# Mutating an antibody Fv against a HicA family toxin

We start with an antibody Fv that sits across the strands and an adjoining loop of a bacterial HicA family toxin, from a type II toxin-antitoxin system.

Target: MPSLPRINHQRAIKAFEKAGFRIVRQGKHITMTDGDHILTIPRANPINAYTMGTIIKGAGMSIEEFKKLL

Starting design: VH: EVQLVQSGAEVKKPGSSVKVSCKASGGTFRNYMTSWVRQAPGQGLEWMGGIFLKFEFINYAQKFQGRVTITADESTSTAYMELSSLRSEDTAVYYCARTIKNSLNSIASWGQGTLVTVSS VL: NFMLTQPHSVSESPGKTVTISCTRSSGSIGSNSVYWYQQRPGSAPTTVIYRNDKRPSGVPDRFSGSIDSSSNSASLTISGLKTEDEADYYCQSWDNSFLSNVFGGGTKLTVL

Predicted structure:
């Protein structure tokens, strides 16, 4: 299986912003949406790899597509 | 597979309020956005607002801000739309619409519609 | 909110192809996915295209969607027109600035 990069929540947010997501809530977790999807991003450095994979799939993206935005 | 069943038609006087219900029969209610969309006779579809309990999201179209209230009862899997200060131009069919899981805009199911007639 | 502009009506003969446009007034059409709904008289709408170009199960492959960034528009194309395709068609997209859904004005398709 392709490995996920170990990144913090700030890098993840920037990558998702490039994919058209916008922050809608900044509480304990960061909530983002592009309308089609809603993401809950934990405040972590780094984000756990399994958690990161789940978020990427929830965004409707492949891991390969996400990596292009880093 | 998901059915959205709305409350029956209503006839209202100008200045009053109407509250339409939308009961969902599938899925865990909090995991879906329920939107309200109206259609005046001979006119197009107009988004009014929506509610998504999982993300504590409620929002309204600017046109309806201040007159519309959208609520939900998770225990009965029912969403409600209340429109106040009714005018004759509020005569329309009111639809509830439910998205796929974890989406705000990807509508998968529509209710049957509720005709609200506002007349003096 | 941005607006989505559609032609008021289009008509075409059975067996032919029709294209219904949906033009976004501000911001890029590519910023947010476009959805297409079919509505027959007296009925609730049904989805015929989701996420720009995808068909739900049960929608014939003669329905297709596309995005054109140069004209800032989406298009619904229906080939091999059948009389049963006569309906109103609406595009819809998400406005991330207002966190709201926007519908196009609708297009009445007549199959003659």
């Amino acid at each position: 299986m392709p490995s996920l990069p170990r990144i913090n929540h700030q890098r993840a947010i920037k990558a998702f912003e490039k994919a058209g997501f916008r922050i809608v809530r900044q509480g304990k977790h960061i909530t983002m949406t592009d309308g089609d999807h809603i993401l809950t991003i934990p405040r972590a450095n780094p984000i756990n790899a399994y958690t990161m994979g789940t978020i990427i799939k929830g965004a409707g993206m492949s891991i390969e597509e996400f990596k292009k935005l880093l | 597979e998901v059915q959205l069943v709305q409350s029956g038609a209503e006839v209202k006087k100008p200045g009053s309020s109407v509250k339409v219900s939308c009961k969902a029969s599938g899925g865990t209610f909090r995991n879906y956005m329920t939107s309200w969309v109206r259609q005046a006779p001979g006119q197009g579809l107009e988004w009014m607002g929506g509610i998504f309990l999982k993300f504590e999201f409620i929002n309204y179209a600017q046109k309806f801000q201040g007159r519309v209230t959208i609520t939900a009862d998770e225990s009965t899997s029912t969403a409600y739309m209340e429109l106040s200060s009714l005018r004759s131009e509020d005569t329309a069919v009111y639809y509830c619409a439910r998205t796929i899981k974890n989406s705000l805009n990807s509508i998968a199911s529509w209710g049957q519609g509720t005709l609200v007639t506002v007349s003096s | 909110n941005f607006m989505l502009t559609q032609p008021h009506s289009v008509s075409e003969s059975p067996g032919k192809t029709v294209t219904i446009s949906c033009t976004r007034s501000s911001g890029s059409i590519g910023s947010n996915s476009v959805y297409w709904y079919q509505q027959r008289p007296g009925s609730a709408p049904t989805t015929v295209i989701y996420r720009n170009d995808k068909r739900p199960s049960g929608v014939p492959d003669r329905f297709s969607g596309s995005i054109d960034s140069s004209s800032n528009s989406a298009s619904l194309t229906i080939s091999g027109l059948k009389t049963e395709d006569e309906a109103d068609y609406y595009c819809q997209s998400w406005d991330n600035s207002f966190l709201s859904n926007v519908f196009g004005g609708g297009t009445k398709l007549t199959v003659l």

Numbering runs sequentially along each chain. Both antibody chains converge on target Gly35 and Asp36. Heavy-chain CDR-H2 reaches target Arg25 and Ile38, while light-chain CDR-L3 covers target Arg22 and Val24.

Every structure here is modelled, and every effect on binding is computed rather than measured. We compare each design with the best so far, which we call the reference.

## Heavy-chain L104S

Heavy-chain Leu104 rests against target Thr33, Gly35 and Ile38, with a backbone hydrogen bond to Gly35. Serine here is predicted to weaken binding greatly. No reliable pose emerges, perhaps because a small polar side chain cannot cover that patch.

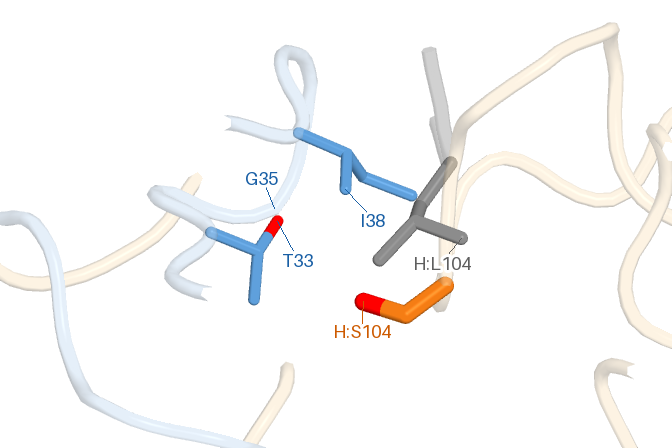
Heavy-chain L104S beside Thr33, Gly35 and Ile38, with the old side chain gray, the new one orange and target residues blue. In every panel, a dashed line is a polar contact in that particular model; a bond that most other predictions lack is treated as absent in the text.

## Heavy-chain E56R

Heavy-chain Glu56 forms a salt bridge with target Arg25. Reversing its charge is predicted to improve binding, and this design becomes the reference. Two positive charges now sit close together, so the contacts do not explain the gain.

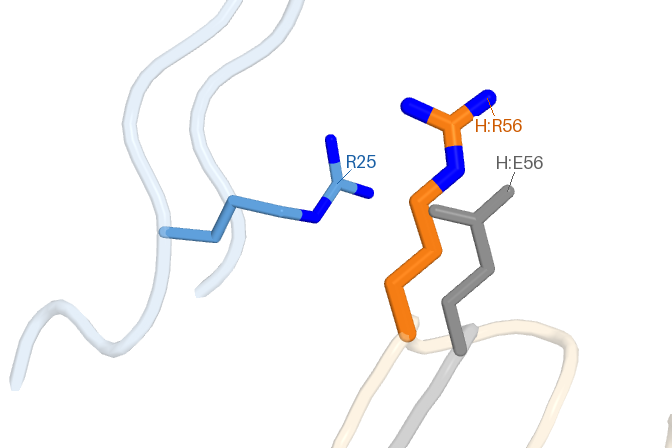
Heavy-chain E56R beside target Arg25.

## Heavy-chain F55W / light-chain R51M

Heavy-chain Phe55 touches target Thr31 and Ile38, and its backbone bonds to Arg25; light-chain Arg51 grazes target Asp36 and His37. The double mutant is expected to be a much weaker binder. Its placement is uncertain, and either mutation could be responsible.

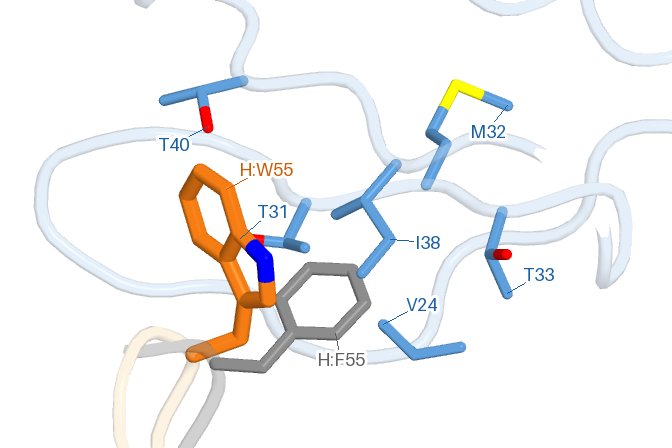
Heavy-chain F55W near target Thr31, Ile38 and their neighbours.

## Heavy-chain S103Y

Heavy-chain Ser103 hydrogen-bonds to the backbone of target Gly35. Tyrosine is predicted to diminish binding. The ring meets target Asp36 and His37, but heavy-chain Leu104 and Asn105 lose hydrogen bonds, suggesting that in this setting its bulk costs more than it returns.

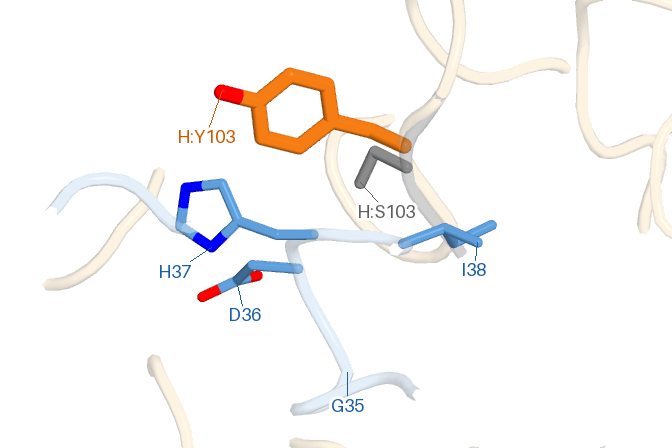
Heavy-chain S103Y beside target Gly35 through Ile38.

## Heavy-chain S103Y / light-chain W94K

Now the same mutation joins a change at light-chain Trp94; both old residues contact target Gly35. Predicted binding stays about level with the reference, which we keep. Lysine still touches Gly35, and the pose shifts so that heavy-chain Leu104 bonds to target Asp36, possibly making room for the tyrosine.

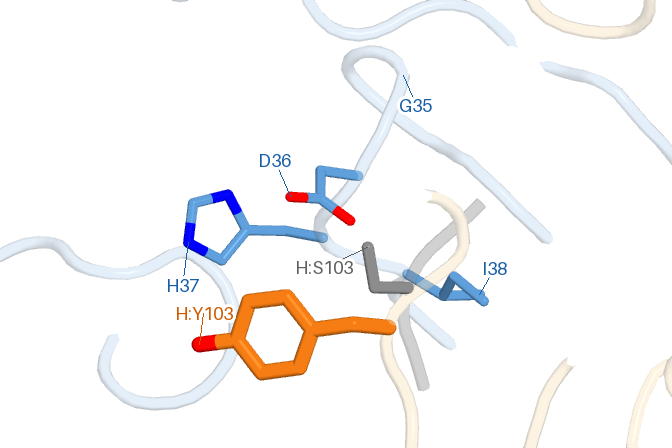
Heavy-chain S103Y with target Gly35, Asp36, His37 and Ile38.

## Heavy-chain L104Q / light-chain Y35F

Heavy-chain Leu104 covers target Thr33, Gly35 and Ile38, and light-chain Tyr35 hydrogen-bonds to target Asp36. These mutations are predicted to impair binding severely. No dependable pose results; losing the nonpolar side chain, the hydroxyl or both could be why.

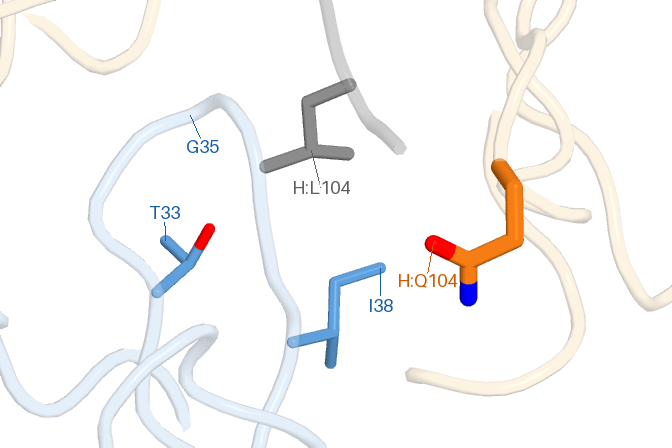
Heavy-chain L104Q, laid onto the reference pose, near target Thr33, Gly35 and Ile38.

## Heavy-chain R56E/N105A

Heavy-chain Arg56 lies near target Arg25, while heavy-chain Asn105 bonds to target Gly35 and Asp36. Replacing both is expected to leave affinity roughly unchanged, so the reference stands. Glutamate touches Arg25, and alanine keeps the backbone bond to Gly35, which may be enough in this pose.

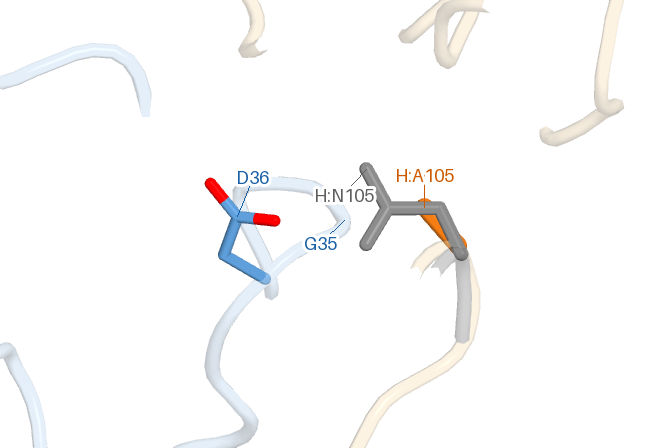
Heavy-chain N105A beside target Gly35 and Asp36.

## Heavy-chain F55Y/N105A

Here N105A accompanies a change at heavy-chain Phe55, which lies against target Thr31 and Ile38. Predicted binding hardly moves, and neither mutation is kept. Tyrosine preserves those ring contacts, and a new salt bridge from light-chain Arg51 to target Asp36 may offset the missing asparagine.

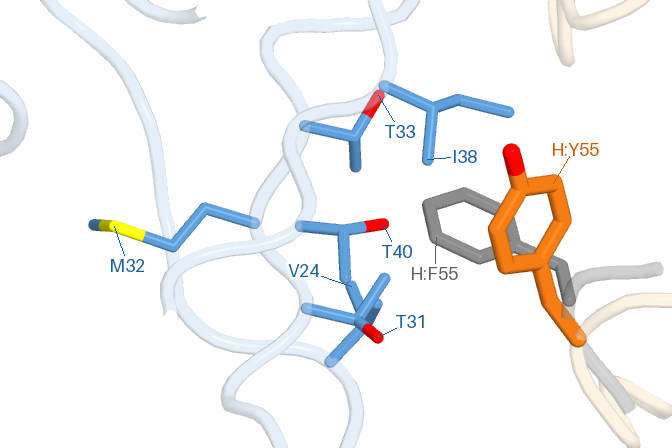
Heavy-chain F55Y near target Thr31, Ile38 and their neighbours.

## Light-chain L99V

Light-chain Leu99 spans target Arg22 and Val24. Shortening it to valine is expected to reduce affinity. Only the Val24 contact survives, and CDR-H3 loses hydrogen bonding to target Gly35 overall, apparently without enough compensation.

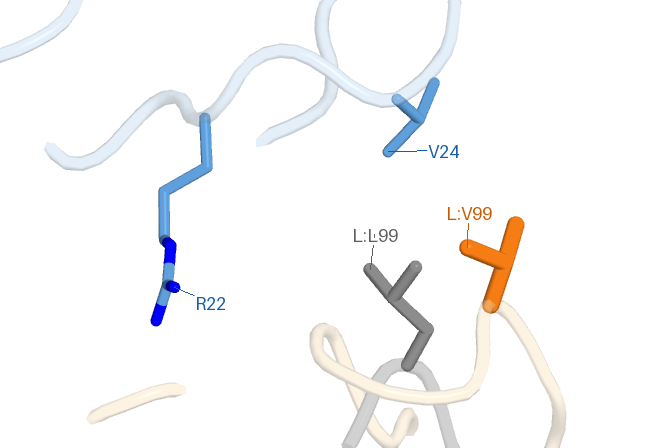
Light-chain L99V beside target Arg22 and Val24.

## Light-chain S97E/L99E

The backbone of light-chain Ser97 bonds to target Arg22, and light-chain Leu99 touches target Arg22 and Val24. Two glutamates are predicted to weaken binding sharply. The complex has no well-defined arrangement; placing charge against nonpolar Val24 may outweigh any attraction to Arg22.

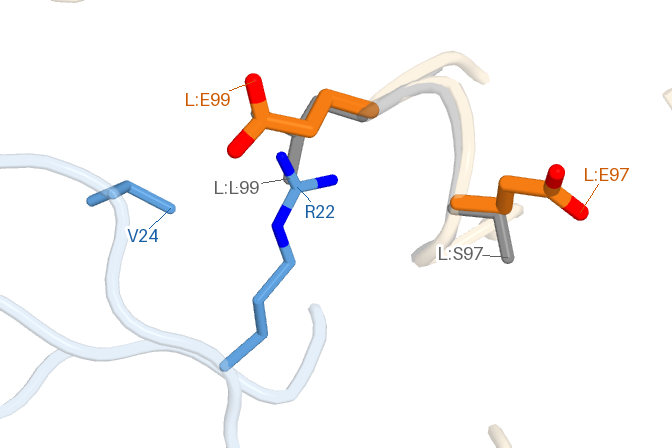
Light-chain S97E/L99E, laid onto the reference pose, near target Arg22 and Val24.

## Heavy-chain S103Y / light-chain L99V

Heavy-chain Ser103 bonds to target Gly35, and light-chain Leu99 meets target Arg22 and Val24. Together, these mutations are predicted to strengthen binding, giving us a new reference, although each alone is unfavorable.

Their own contacts match those in the single mutants, but the pose shifts. Heavy-chain Phe57 now reaches target Val24 and Ile38, and heavy-chain Phe55 reaches target Leu39. That added nonpolar contact plausibly repays the backbone bonds lost at target Gly35 and Arg25.

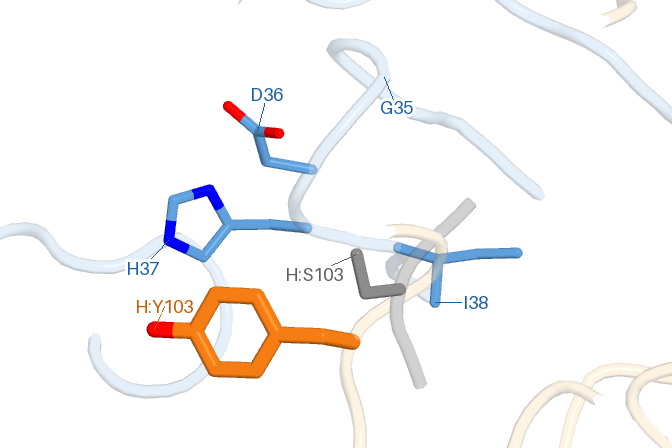
Heavy-chain S103Y alongside target Gly35 through Ile38.

## Heavy-chain N105Y / light-chain R51Y

Heavy-chain Asn105 now bonds to the backbone of target Gly35, and light-chain Arg51 leans on target Asp36. With tyrosine at both, we expect a far weaker binder. It cannot be placed reliably, perhaps because the rings crowd the target loop.

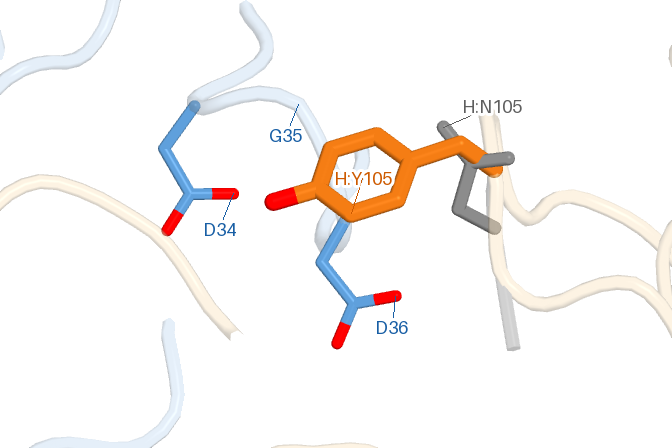
Heavy-chain N105Y near target Asp34, Gly35 and Asp36.

## Heavy-chain M33Y/R56E

Heavy-chain Met33 makes no consistent target contact, while heavy-chain Arg56 presses against target Arg25. This pair is predicted to boost binding and becomes the reference. Glutamate restores the salt bridge, and tyrosine has no lasting contact either. Charge pairing may suit the shifted pose better than the original one, but neither mutation is tested alone here.

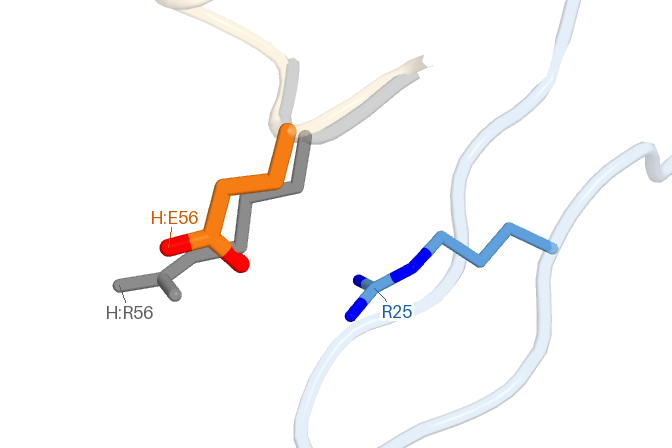
Heavy-chain R56E beside target Arg25.

## Heavy-chain F57V

Heavy-chain Phe57 lies across target Val24 and Ile38. Valine is expected to reduce affinity greatly. It only brushes those residues and target Thr31, so it is probably too short to fill the space.

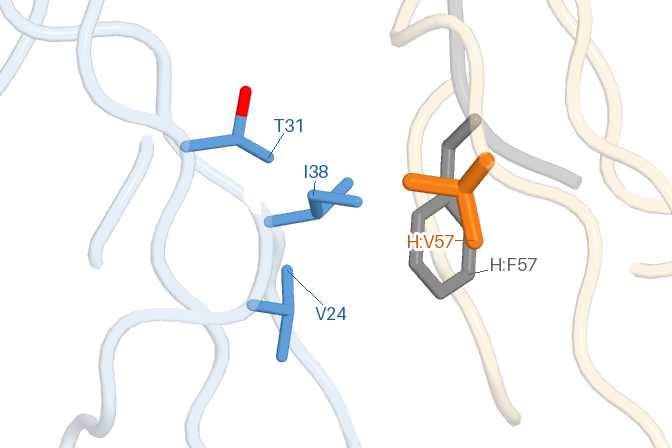
Heavy-chain F57V near target Val24, Thr31 and Ile38.

## Heavy-chain N105G / light-chain N96R

Heavy-chain Asn105 bonds to target Gly35, and light-chain Asn96 touches target Arg22. The combination is predicted to diminish binding markedly. Yet glycine makes a backbone bond to target Asp36, and arginine bonds to target Gly20 and Arg22. These contacts do not account for the drop, though glycine might loosen CDR-H3.

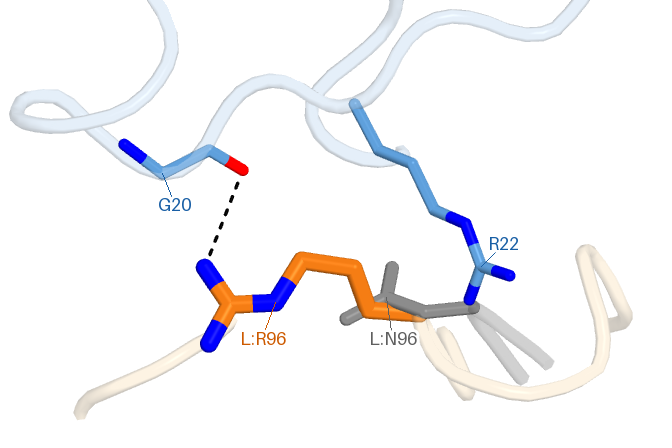
Light-chain N96R beside target Gly20 and Arg22.

## Heavy-chain E56W / light-chain Y35K

Heavy-chain Glu56 pairs with target Arg25, and light-chain Tyr35 bonds to target Asp36. This design is expected to be a much weaker binder. The pose moves, and tryptophan holds Arg25 only through its own backbone. Lysine gains a salt bridge to Asp36, apparently too little to replace what is lost.

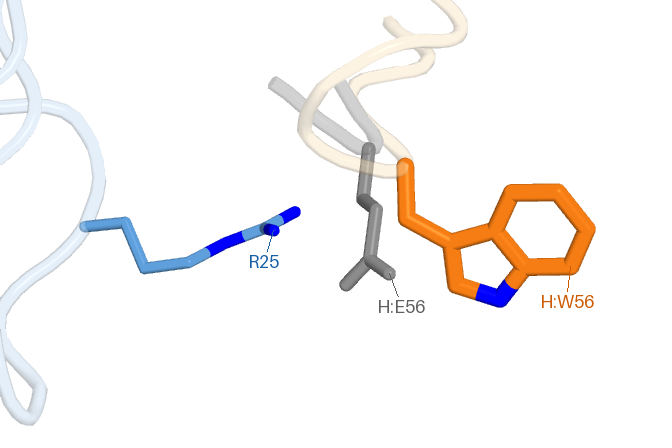
Heavy-chain E56W beside target Arg25, with the old binder laid onto the new pose.

## Heavy-chain N105A

The side chain of heavy-chain Asn105 bonds to the backbone of target Gly35. Alanine alone is predicted to impair binding severely. It merely skims Gly35 and Asp36. The earlier alanine designs keep a backbone-to-backbone bond, whereas this pose seems to depend on the side-chain amide.

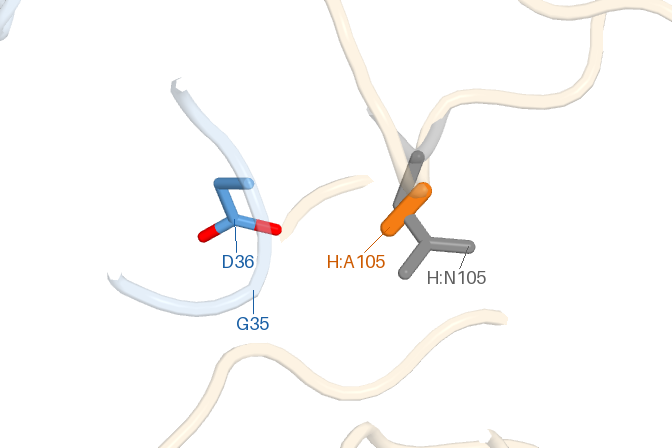
Heavy-chain N105A with target Gly35 and Asp36.

## Light-chain Y35M

Light-chain Tyr35 offers its hydroxyl to target Asp36. A large reduction in affinity is expected with methionine. It makes no stable contact, and heavy-chain Asn105 and light-chain Arg51 and Trp94 lose contacts too, suggesting that tyrosine helps organize this region.

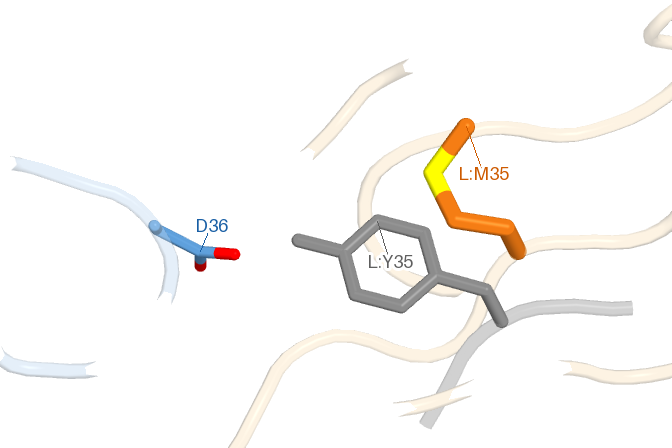
Light-chain Y35M beside target Asp36.

## Heavy-chain M33Y/S103Y with light-chain L99V

The best design of the series carries these three mutations, with heavy-chain position 56 back at glutamate. It is expected to be a far stronger binder than the start, and its interface is modelled with confidence.

Final design: VH: EVQLVQSGAEVKKPGSSVKVSCKASGGTFRNYYTSWVRQAPGQGLEWMGGIFLKFEFINYAQKFQGRVTITADESTSTAYMELSSLRSEDTAVYYCARTIKNYLNSIASWGQGTLVTVSS VL: NFMLTQPHSVSESPGKTVTISCTRSSGSIGSNSVYWYQQRPGSAPTTVIYRNDKRPSGVPDRFSGSIDSSSNSASLTISGLKTEDEADYYCQSWDNSFVSNVFGGGTKLTVL

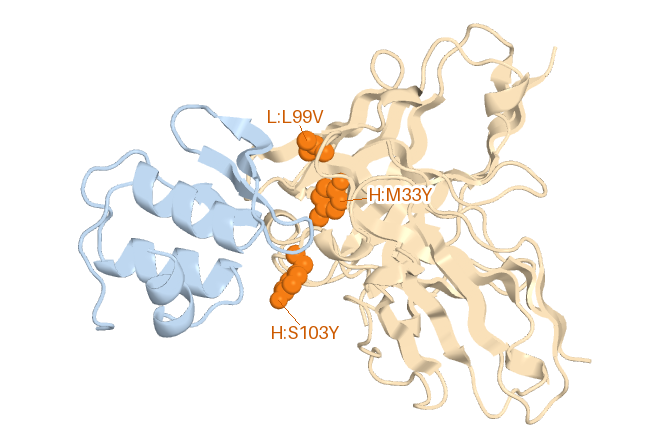
The whole final complex, with the target pale blue, the binder pale orange and side chains that differ from the start as orange spheres.

## What this target wants

Around target Gly35 and Asp36, the predictions favor well-placed hydrogen-bond donors: tyrosine at light-chain 35 and, in the final pose, asparagine at heavy-chain 105. Beside them, they favor nonpolar leucine at heavy-chain 104.

Over target Val24 and Ile38, they favor aromatic cover, most clearly from heavy-chain Phe57, with Phe52 and Phe55 alongside. Phe57 engages when heavy-chain Tyr103 and light-chain Val99 come together, so treat those two as a pair. Heavy-chain Glu56 complements target Arg25 in the final pose, although arginine is preferred in the starting design.

The predictions argue against shrinking heavy-chain Phe57 or Asn105 in the final pose, making heavy-chain Leu104 polar, replacing light-chain Tyr35, or putting glutamates at both light-chain 97 and 99. Above all, they favor judging each mutation in context, because its effect can change with its partners and the pose.